# Editing a nanobody against a DUF35 domain-containing protein

The target is a DUF35 domain-containing protein from Prauserella shujinwangii.

Target sequence: MTSPLRVIGADRVDIEGDQVSLLITRCLDCASSWFPAREQCSRCGGTRVDGDRISGQGTVYASTTVHIGAGAFPTPYALSYVDVEDIRLLAHTRSVRPLAPGTPVVLVLGEVGADGTGALWSYVAVPRTDGEVA

Starting nanobody, numbered sequentially along the chain: QVQLVESGGALVQPGGSLRLSCAASGFTVSKRISRWYRQAPGKEREWVAGMSYSGSIISYEDSVKGRFTISRDDARNTVYLQMNSLKPEDTAVYYCNVERFEEYWGQGTQVTVSS

Folding the sequences together gives this model.
Amino acid sequence: MTSPLRVIGADRVDIEGDQVSLLITRCLDCASSWFPAREQCSRCGGTRVDGDRISGQGTVYASTTVHIGAGAFPTPYALSYVDVEDIRLLAHTRSVRPLAPGTPVVLVLGEVGADGTGALWSYVAVPRTDGEVA
Amino acid sequence: QVQLVESGGALVQPGGSLRLSCAASGFTVSKRISRWYRQAPGKEREWVAGMSYSGSIISYEDSVKGRFTISRDDARNTVYLQMNSLKPEDTAVYYCNVERFEEYWGQGTQVTVSS
Repeated sequence: MTSPLRVIGADRVDIEGDQVSLLITRCLDCASSWFPAREQCSRCGGTRVDGDRISGQGTVYASTTVHIGAGAFPTPYALSYVDVEDIRLLAHTRSVRPLAPGTPVVLVLGEVGADGTGALWSYVAVPRTDGEVA
Repeated sequence: QVQLVESGGALVQPGGSLRLSCAASGFTVSKRISRWYRQAPGKEREWVAGMSYSGSIISYEDSVKGRFTISRDDARNTVYLQMNSLKPEDTAVYYCNVERFEEYWGQGTQVTVSS
């Protein structure tokens, strides 16, 4: 029996299989990029913006374990700031252990919690293997 | 030591051309946002041109469109601003700006357009 996956932030990303791409805004005035996508540049205030889709491959900027959280995410769990191109975003990490800064990662669809209606999914950071980096 | 250094500013006559260079050391300009700003005497610094992280988006302030071209040479680790059909209104100190999370500025190079 398969129900549609309940994906947190599904409107922010494009999902093909388990692979996650980011839906972003690029500013046509100052060339900054923003995630999630938005109608106005957060750097210069410009409204001349364009949408783009970029790979979910990145590197860990910082990672930490959450011991006391709210909502449907069982603790402890790890969160990572991940750099993808010129965008820094927060993502769950597949494990409870933080990832070292600089670790190459890819965003994939992963289960992050559950509530009374079932499992909750989101984009999660996982370390890339050597073969997948090339 | 992280550094951006602009060069190429000069005195030119109206209608002339200049090419400004912005050489980076201590980091690479590839895969970073590159921008040029300028500041005329008594005015606020204004954005002139920008190039996105990948280089796929290039944009210009309206008054310089068609006259100025931003470019990047990854092998020489340098950002350029080619300025053609220069006008007295283009007189300013020109600043290079490079950003990916951290933001770096050069010290500026003076461009003067005068008969």

All structures and binding effects here are computed predictions, and none is an experimental measurement.

## Mutant 1: p.Phe101Tyr

The edit p.Phe101Tyr is predicted to be severely damaging. In the binder's CDR3, Phe101 packs against target Asp83, Asp86, Ile87 and Arg88, whereas the tyrosine version has no reliable placement. The added hydroxyl may lack room or a hydrogen-bond partner. The starting design remains the reference.

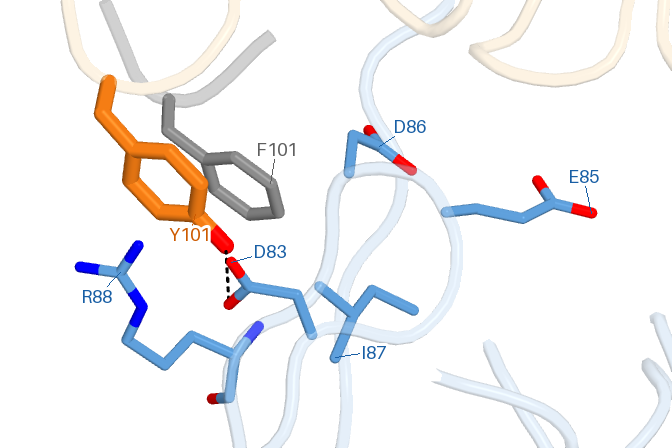
The p.Phe101Tyr site with target Asp83, Asp86, Ile87 and Arg88, showing the old side chain in gray, the new in orange and target residues in blue. These views use one predicted model apiece and draw its polar contacts as dashes; the discussion ignores those that don't recur across predictions.

## Mutant 2: p.Arg35Lys/p.Ser59Arg

With p.Arg35Lys/p.Ser59Arg, computed binding goes down sharply. Binder Arg35, in CDR1, hydrogen-bonds to the target's Ser32 and Cys30 backbone, while Ser59, in CDR2, bonds to its Leu28 backbone. The mutant docks uncertainly. Lysine may not reproduce arginine's branched bonding, or Arg59 may be too long. Neither edit is kept.

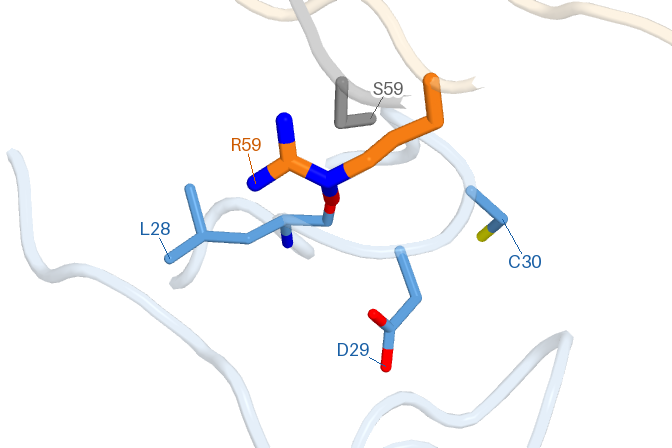
The p.Ser59Arg edit beside target Leu28, Asp29 and Cys30.

## Mutant 3: p.Ser34Val/p.Ile57Val

The modelled interface improves with p.Ser34Val/p.Ile57Val. Binder position 34 makes no lasting target contact before or after. In CDR2, Val57 still rests on target Arg26 but gives up isoleucine's contact with Leu28, and neighboring Ser56 gains a hydrogen bond to Arg26. The shorter side chain may let the loop settle, though either edit could be responsible. This mutant becomes the reference.

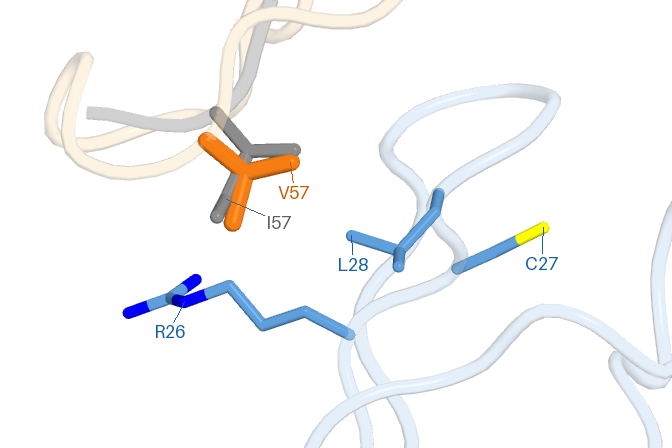
The p.Ile57Val edit with target Arg26, Cys27 and Leu28.

## Mutant 4: p.Ile33Glu/p.Ser52Ala

The pair p.Ile33Glu/p.Ser52Ala is predicted to destabilize the complex greatly. Binder Ile33, in CDR1, lies against target Ala31 and Asp86, while Ser52, in CDR2, only grazes Arg26 and Ala31. No convincing arrangement emerges for the mutant. Repulsion between Glu33 and target Asp86 is plausible but not isolated, and the reference stands.

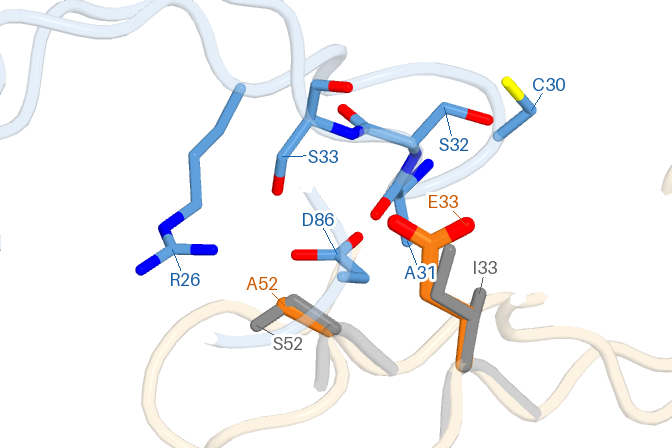
The p.Ile33Glu/p.Ser52Ala edits laid onto the reference pose, near target Arg26, Ala31 and Asp86.

## Mutant 5: p.Ser54Gly/p.Ser59Thr

Predicted affinity is higher for p.Ser54Gly/p.Ser59Thr, both in CDR2. Gly54 loses serine's faint contact with target Arg26 and Glu85. Thr59 retains the packing and backbone hydrogen bond with target Leu28, and binder Ser52 now sits against target Ala31. Glycine may ease the loop's turn, or threonine may steady its strand. Both edits enter the reference.

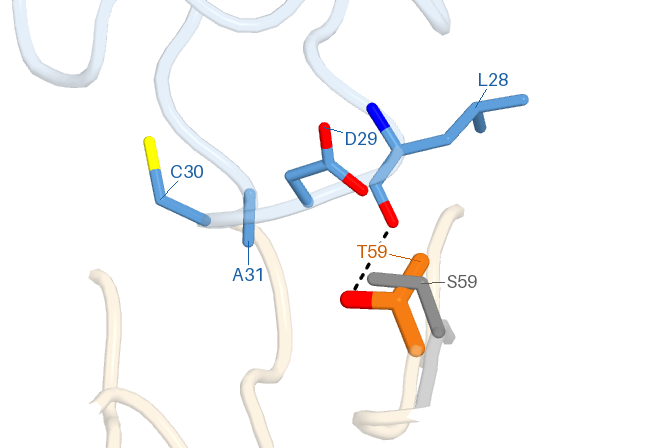
The p.Ser59Thr edit alongside target Leu28 through Ala31.

## Mutant 6: p.Thr59Arg/p.Phe101Leu

Under p.Thr59Arg/p.Phe101Leu, the modelled interface deteriorates badly. The binder loses both the small hydroxyl side chain at target Leu28 and the flat ring beside Ile87 and Arg88, and its position becomes uncertain. Either loss could suffice, so blame cannot be assigned. The reference is unchanged.

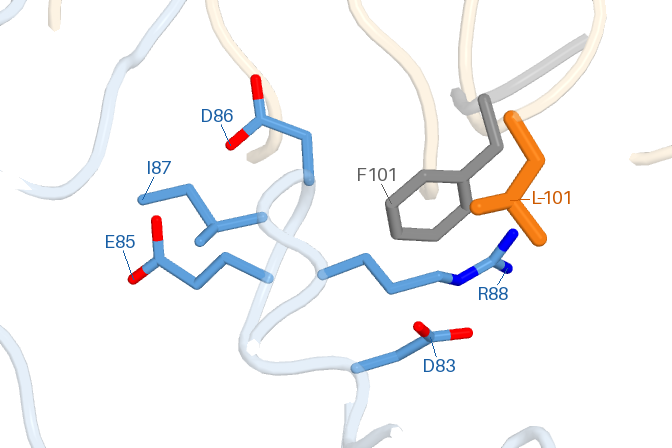
The p.Phe101Leu edit laid onto the reference pose, with target Asp83, Asp86, Ile87 and Arg88.

## Mutant 7: p.Ile33Leu/p.Arg35Val

Computed binding falls steeply for p.Ile33Leu/p.Arg35Val. In the reference, binder Ile33 touches target Ala31, and Arg35 packs against Cys30 and Arg43 besides making its hydrogen bonds. The mutant finds no dependable fit. Valine cannot form those side-chain bonds, a likely cause, although leucine's different branching may contribute. Both edits are dropped.

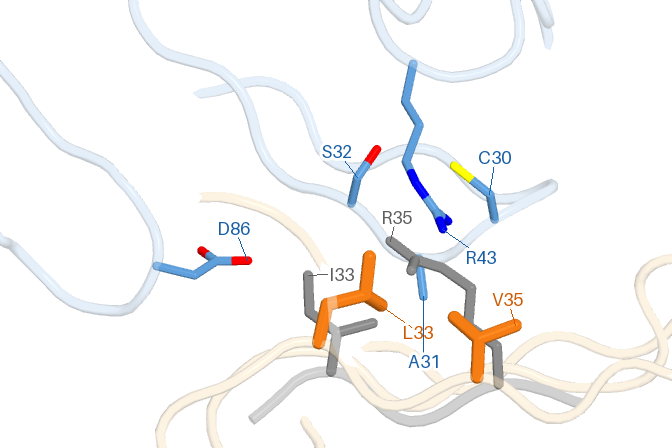
The p.Ile33Leu/p.Arg35Val edits facing target Cys30, Ala31, Ser32 and Arg43.

## Mutant 8: p.Ser52His/p.Phe101Tyr

The combination p.Ser52His/p.Phe101Tyr is predicted to be highly damaging. Histidine puts a ring where binder Ser52 meets target Ala31, and the docking is unresolved. Because Tyr101 alone has a similarly large predicted cost in mutant 1, this says little about histidine. The reference stays.

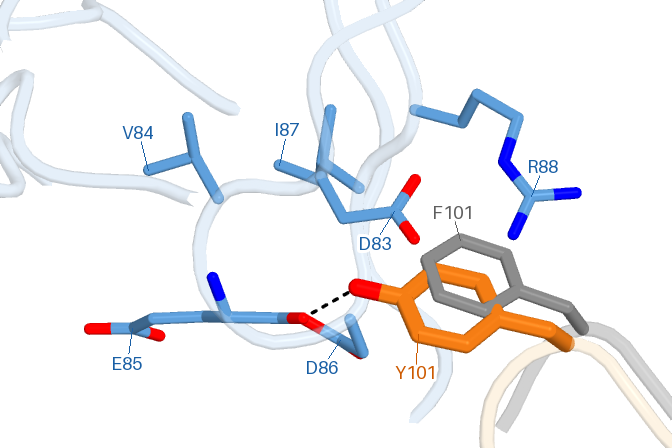
The p.Phe101Tyr edit amid target residues Asp83 through Arg88.

## Mutant 9: p.Phe101Tyr

Alone on the current reference, p.Phe101Tyr again gives much lower predicted affinity. Phenylalanine's packing against target Asp83, Asp86, Ile87 and Arg88 gives way to an ill-defined complex. The accumulated edits evidently do not help this site accept a hydroxyl, and Phe101 is retained.

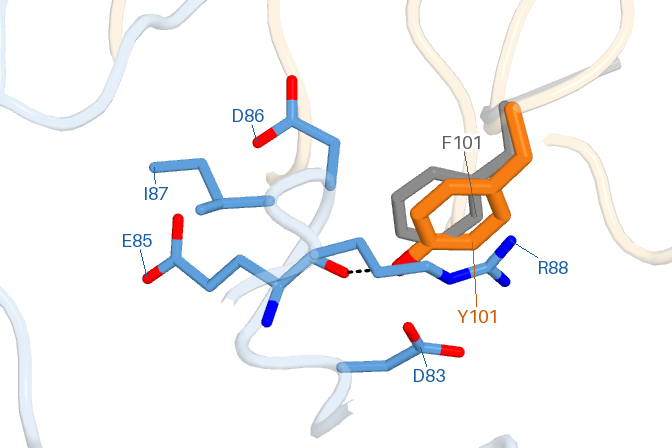
The p.Phe101Tyr edit near target Asp83, Asp86, Ile87 and Arg88.

## Mutant 10: p.Tyr53Lys

The edit p.Tyr53Lys is predicted to destabilize the complex strongly. Binder Tyr53, in CDR2, lies across target Glu85 and Asp86. Lysine might seem suited to these acids, yet the mutant cannot be placed with confidence. The ring's broad surface probably matters more than opposite charge, and Tyr53 stays.

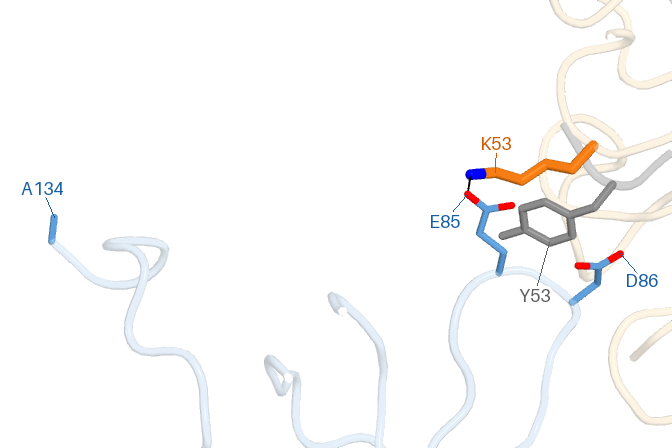
The p.Tyr53Lys edit by target Glu85 and Asp86.

## Mutant 11: p.Arg100Gln

The CDR3 edit p.Arg100Gln is predicted to be tolerated, with essentially no change. Like arginine, binder Gln100 hydrogen-bonds to the backbone of target Glu85 and packs against Asp86. Positive charge therefore seems dispensable here. With no gain, the reference keeps Arg100.

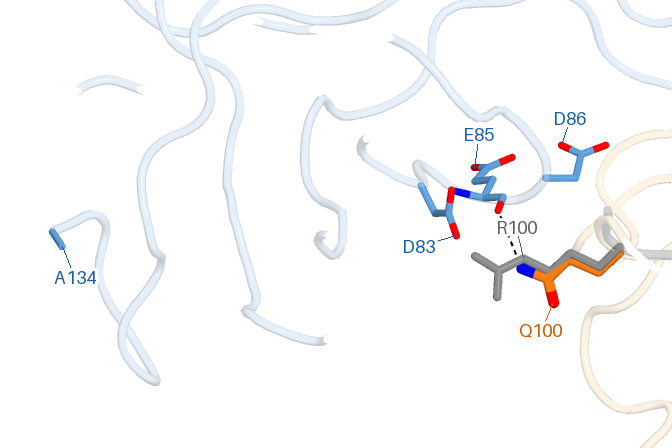
The p.Arg100Gln edit next to target Asp83, Glu85 and Asp86.

## Mutant 12: p.Ser52Gly

The edit p.Ser52Gly is predicted to be advantageous. Binder Gly52 only brushes target Ala31, where serine packed, but Val57 now reaches Ala31 and Ser56 packs against target Arg26. Removing the side chain seems to let its CDR2 neighbors fit more closely. This mutant becomes the reference.

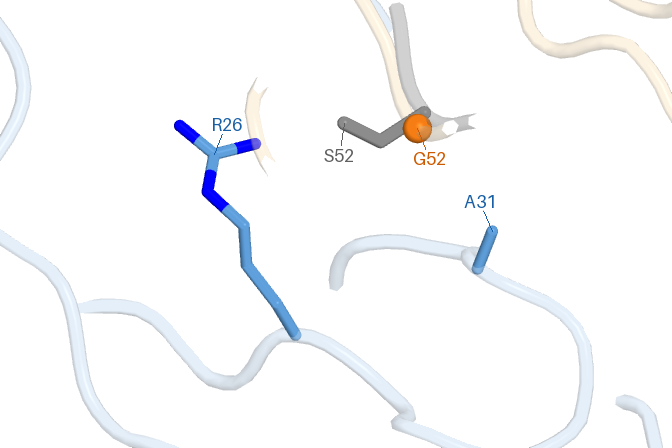
The p.Ser52Gly edit with target Arg26 and Ala31.

## Mutant 13: p.Tyr53Lys

On the new reference, p.Tyr53Lys still sends computed binding far down. Tyrosine's contact with target Glu85 and Asp86 is replaced by no trustworthy arrangement. The adjacent glycine apparently does not compensate for the missing ring, and the edit is discarded.

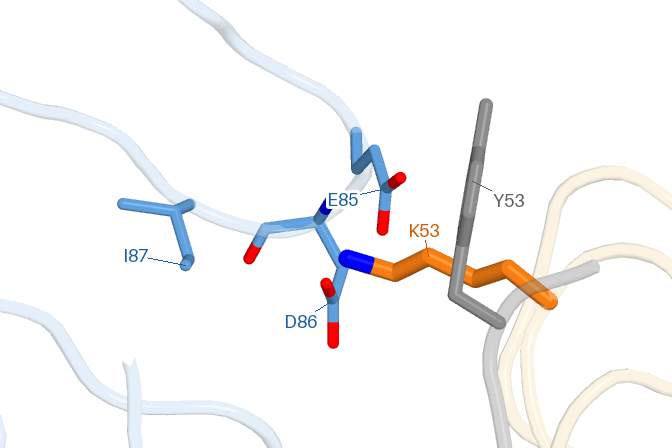
The p.Tyr53Lys edit laid onto the reference pose, beside target Glu85, Asp86 and Ile87.

## Mutant 14: p.Ser30Arg/p.Ile33Arg

Predicted affinity is far lower with the CDR1 pair p.Ser30Arg/p.Ile33Arg. Binder Ser30 has no persistent target contact, while Ile33 fits against target Ala31 and Asp86. The mutant's orientation is poorly defined. Arg33 may be too long and polar for this spot, though Arg30 cannot be cleared. Neither is adopted.

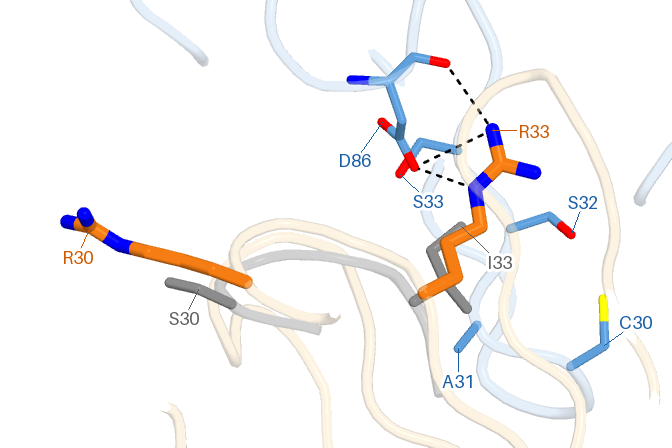
The p.Ser30Arg/p.Ile33Arg edits near target Ala31, Ser32 and Asp86.

## Mutant 15: p.Ser56Arg

The modelled interface deteriorates with p.Ser56Arg, though less drastically. Binder Arg56 gains a salt bridge to target Glu85, but trades serine's hydrogen bond to Arg26 for a close approach of like charges. Binder Ile33 newly touches target Ser32, while Arg35 loses its bond there and Val57 leaves target Ala31. These costs appear to outweigh the salt bridge, so Ser56 remains.

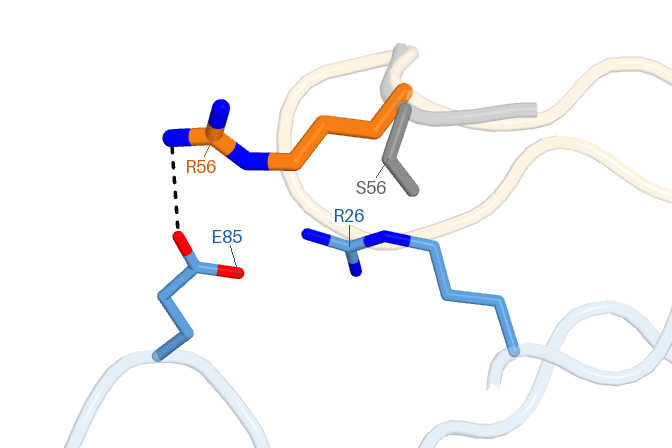
The p.Ser56Arg edit with target Arg26 and Glu85.

## Mutant 16: p.Asn97Tyr/p.Glu103Asp

In CDR3, p.Asn97Tyr/p.Glu103Asp is predicted to be very damaging. Binder Asn97 just reaches target Arg43, with which Glu103 forms a salt bridge. The mutant has no settled binding mode. Tyrosine may crowd Arg43, or the shorter aspartate may fall short of it. The reference holds.

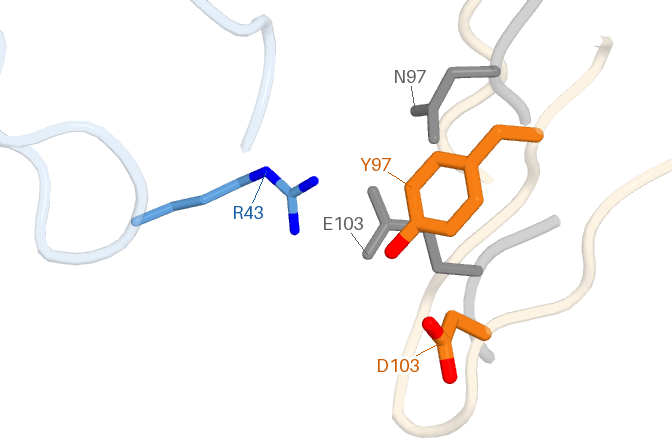
The p.Asn97Tyr/p.Glu103Asp edits around target Arg43.

## Mutant 17: p.Ser56Thr/p.Val57Ala

Computed binding drops substantially with p.Ser56Thr/p.Val57Ala. Binder Thr56 and Ala57 only skim target Arg26, losing the hydrogen bond and packing there, along with valine's contact with Ala31. Alanine may be too small, or threonine's methyl may misdirect its hydroxyl. The pair is not carried forward.

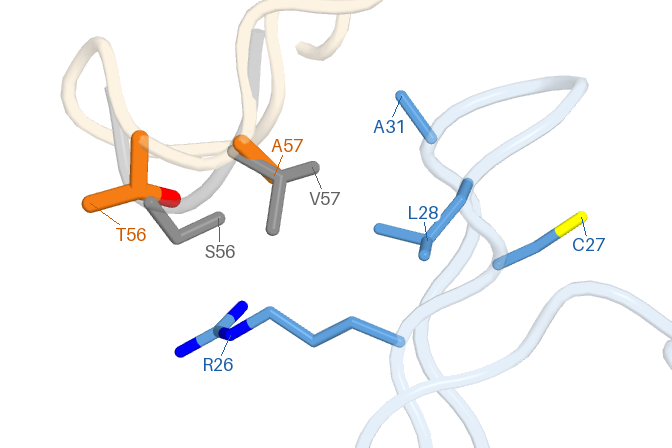
The p.Ser56Thr/p.Val57Ala edits opposite target Arg26, Leu28 and Ala31.

## Mutant 18: p.Arg35Ser/p.Val57Met

The pair p.Arg35Ser/p.Val57Met is predicted to destabilize the complex severely, leaving its geometry in doubt. Serine probably cannot span binder Arg35's contacts with target Cys30, Ser32 and Arg43, and methionine may overfill valine's place against Arg26 and Ala31. The effects cannot be separated, and neither edit is kept.

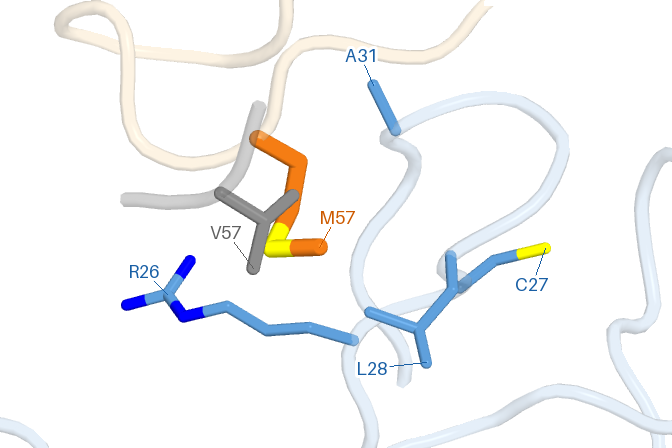
The p.Val57Met edit near target Arg26, Leu28 and Ala31.

## The final design

The best design is mutant 12, carrying p.Ser34Val/p.Ser52Gly/p.Ser54Gly/p.Ile57Val/p.Ser59Thr. Its interface is confidently modelled, and its predicted affinity is far higher than the starting nanobody's.

Final sequence: QVQLVESGGALVQPGGSLRLSCAASGFTVSKRIVRWYRQAPGKEREWVAGMGYGGSVITYEDSVKGRFTISRDDARNTVYLQMNSLKPEDTAVYYCNVERFEEYWGQGTQVTVSS

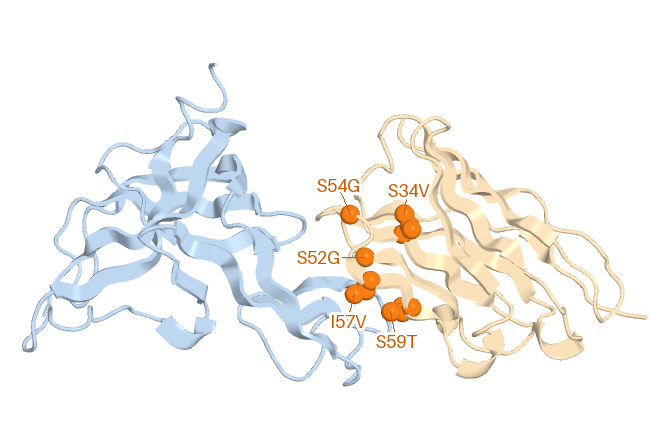
The whole final complex, with the target pale blue, the binder pale orange and side chains that differ from the start as orange spheres.

## What this target wants from a binder

Along the target's Asp83 to Arg88 stretch, the predictions favor aromatic packing from binder Phe101 and Tyr53. Avoid tyrosine at 101 and lysine at 53. Position 100 accepts arginine or glutamine for its backbone hydrogen bond.

Around target Arg26 to Ala31, they favor a compact CDR2: Gly52 to make room, Ser56 to hydrogen-bond to Arg26, Val57 to pack, and Thr59 to bond to the Leu28 backbone. Avoid arginine at 56, despite its salt bridge. Val34 and Gly54 arrive only alongside other edits, so their individual value is unknown.

Binder Ile33 supplies nonpolar packing, and Arg35 reaches target Cys30 and Ser32. Every mutant replacing either has much lower predicted affinity, though each carries a second edit. Target Arg43 is met by salt bridges from binder Glu99 and Glu103 and a hydrogen bond from framework Tyr37, while framework Trp47 bonds to the target's Asp29 backbone. None of these is tested alone, but the models support preserving them.

Overall, the predictions favor keeping the existing rings and hydrogen bonds and refining the CDR2 fit with small side chains, rather than adding long, charged ones.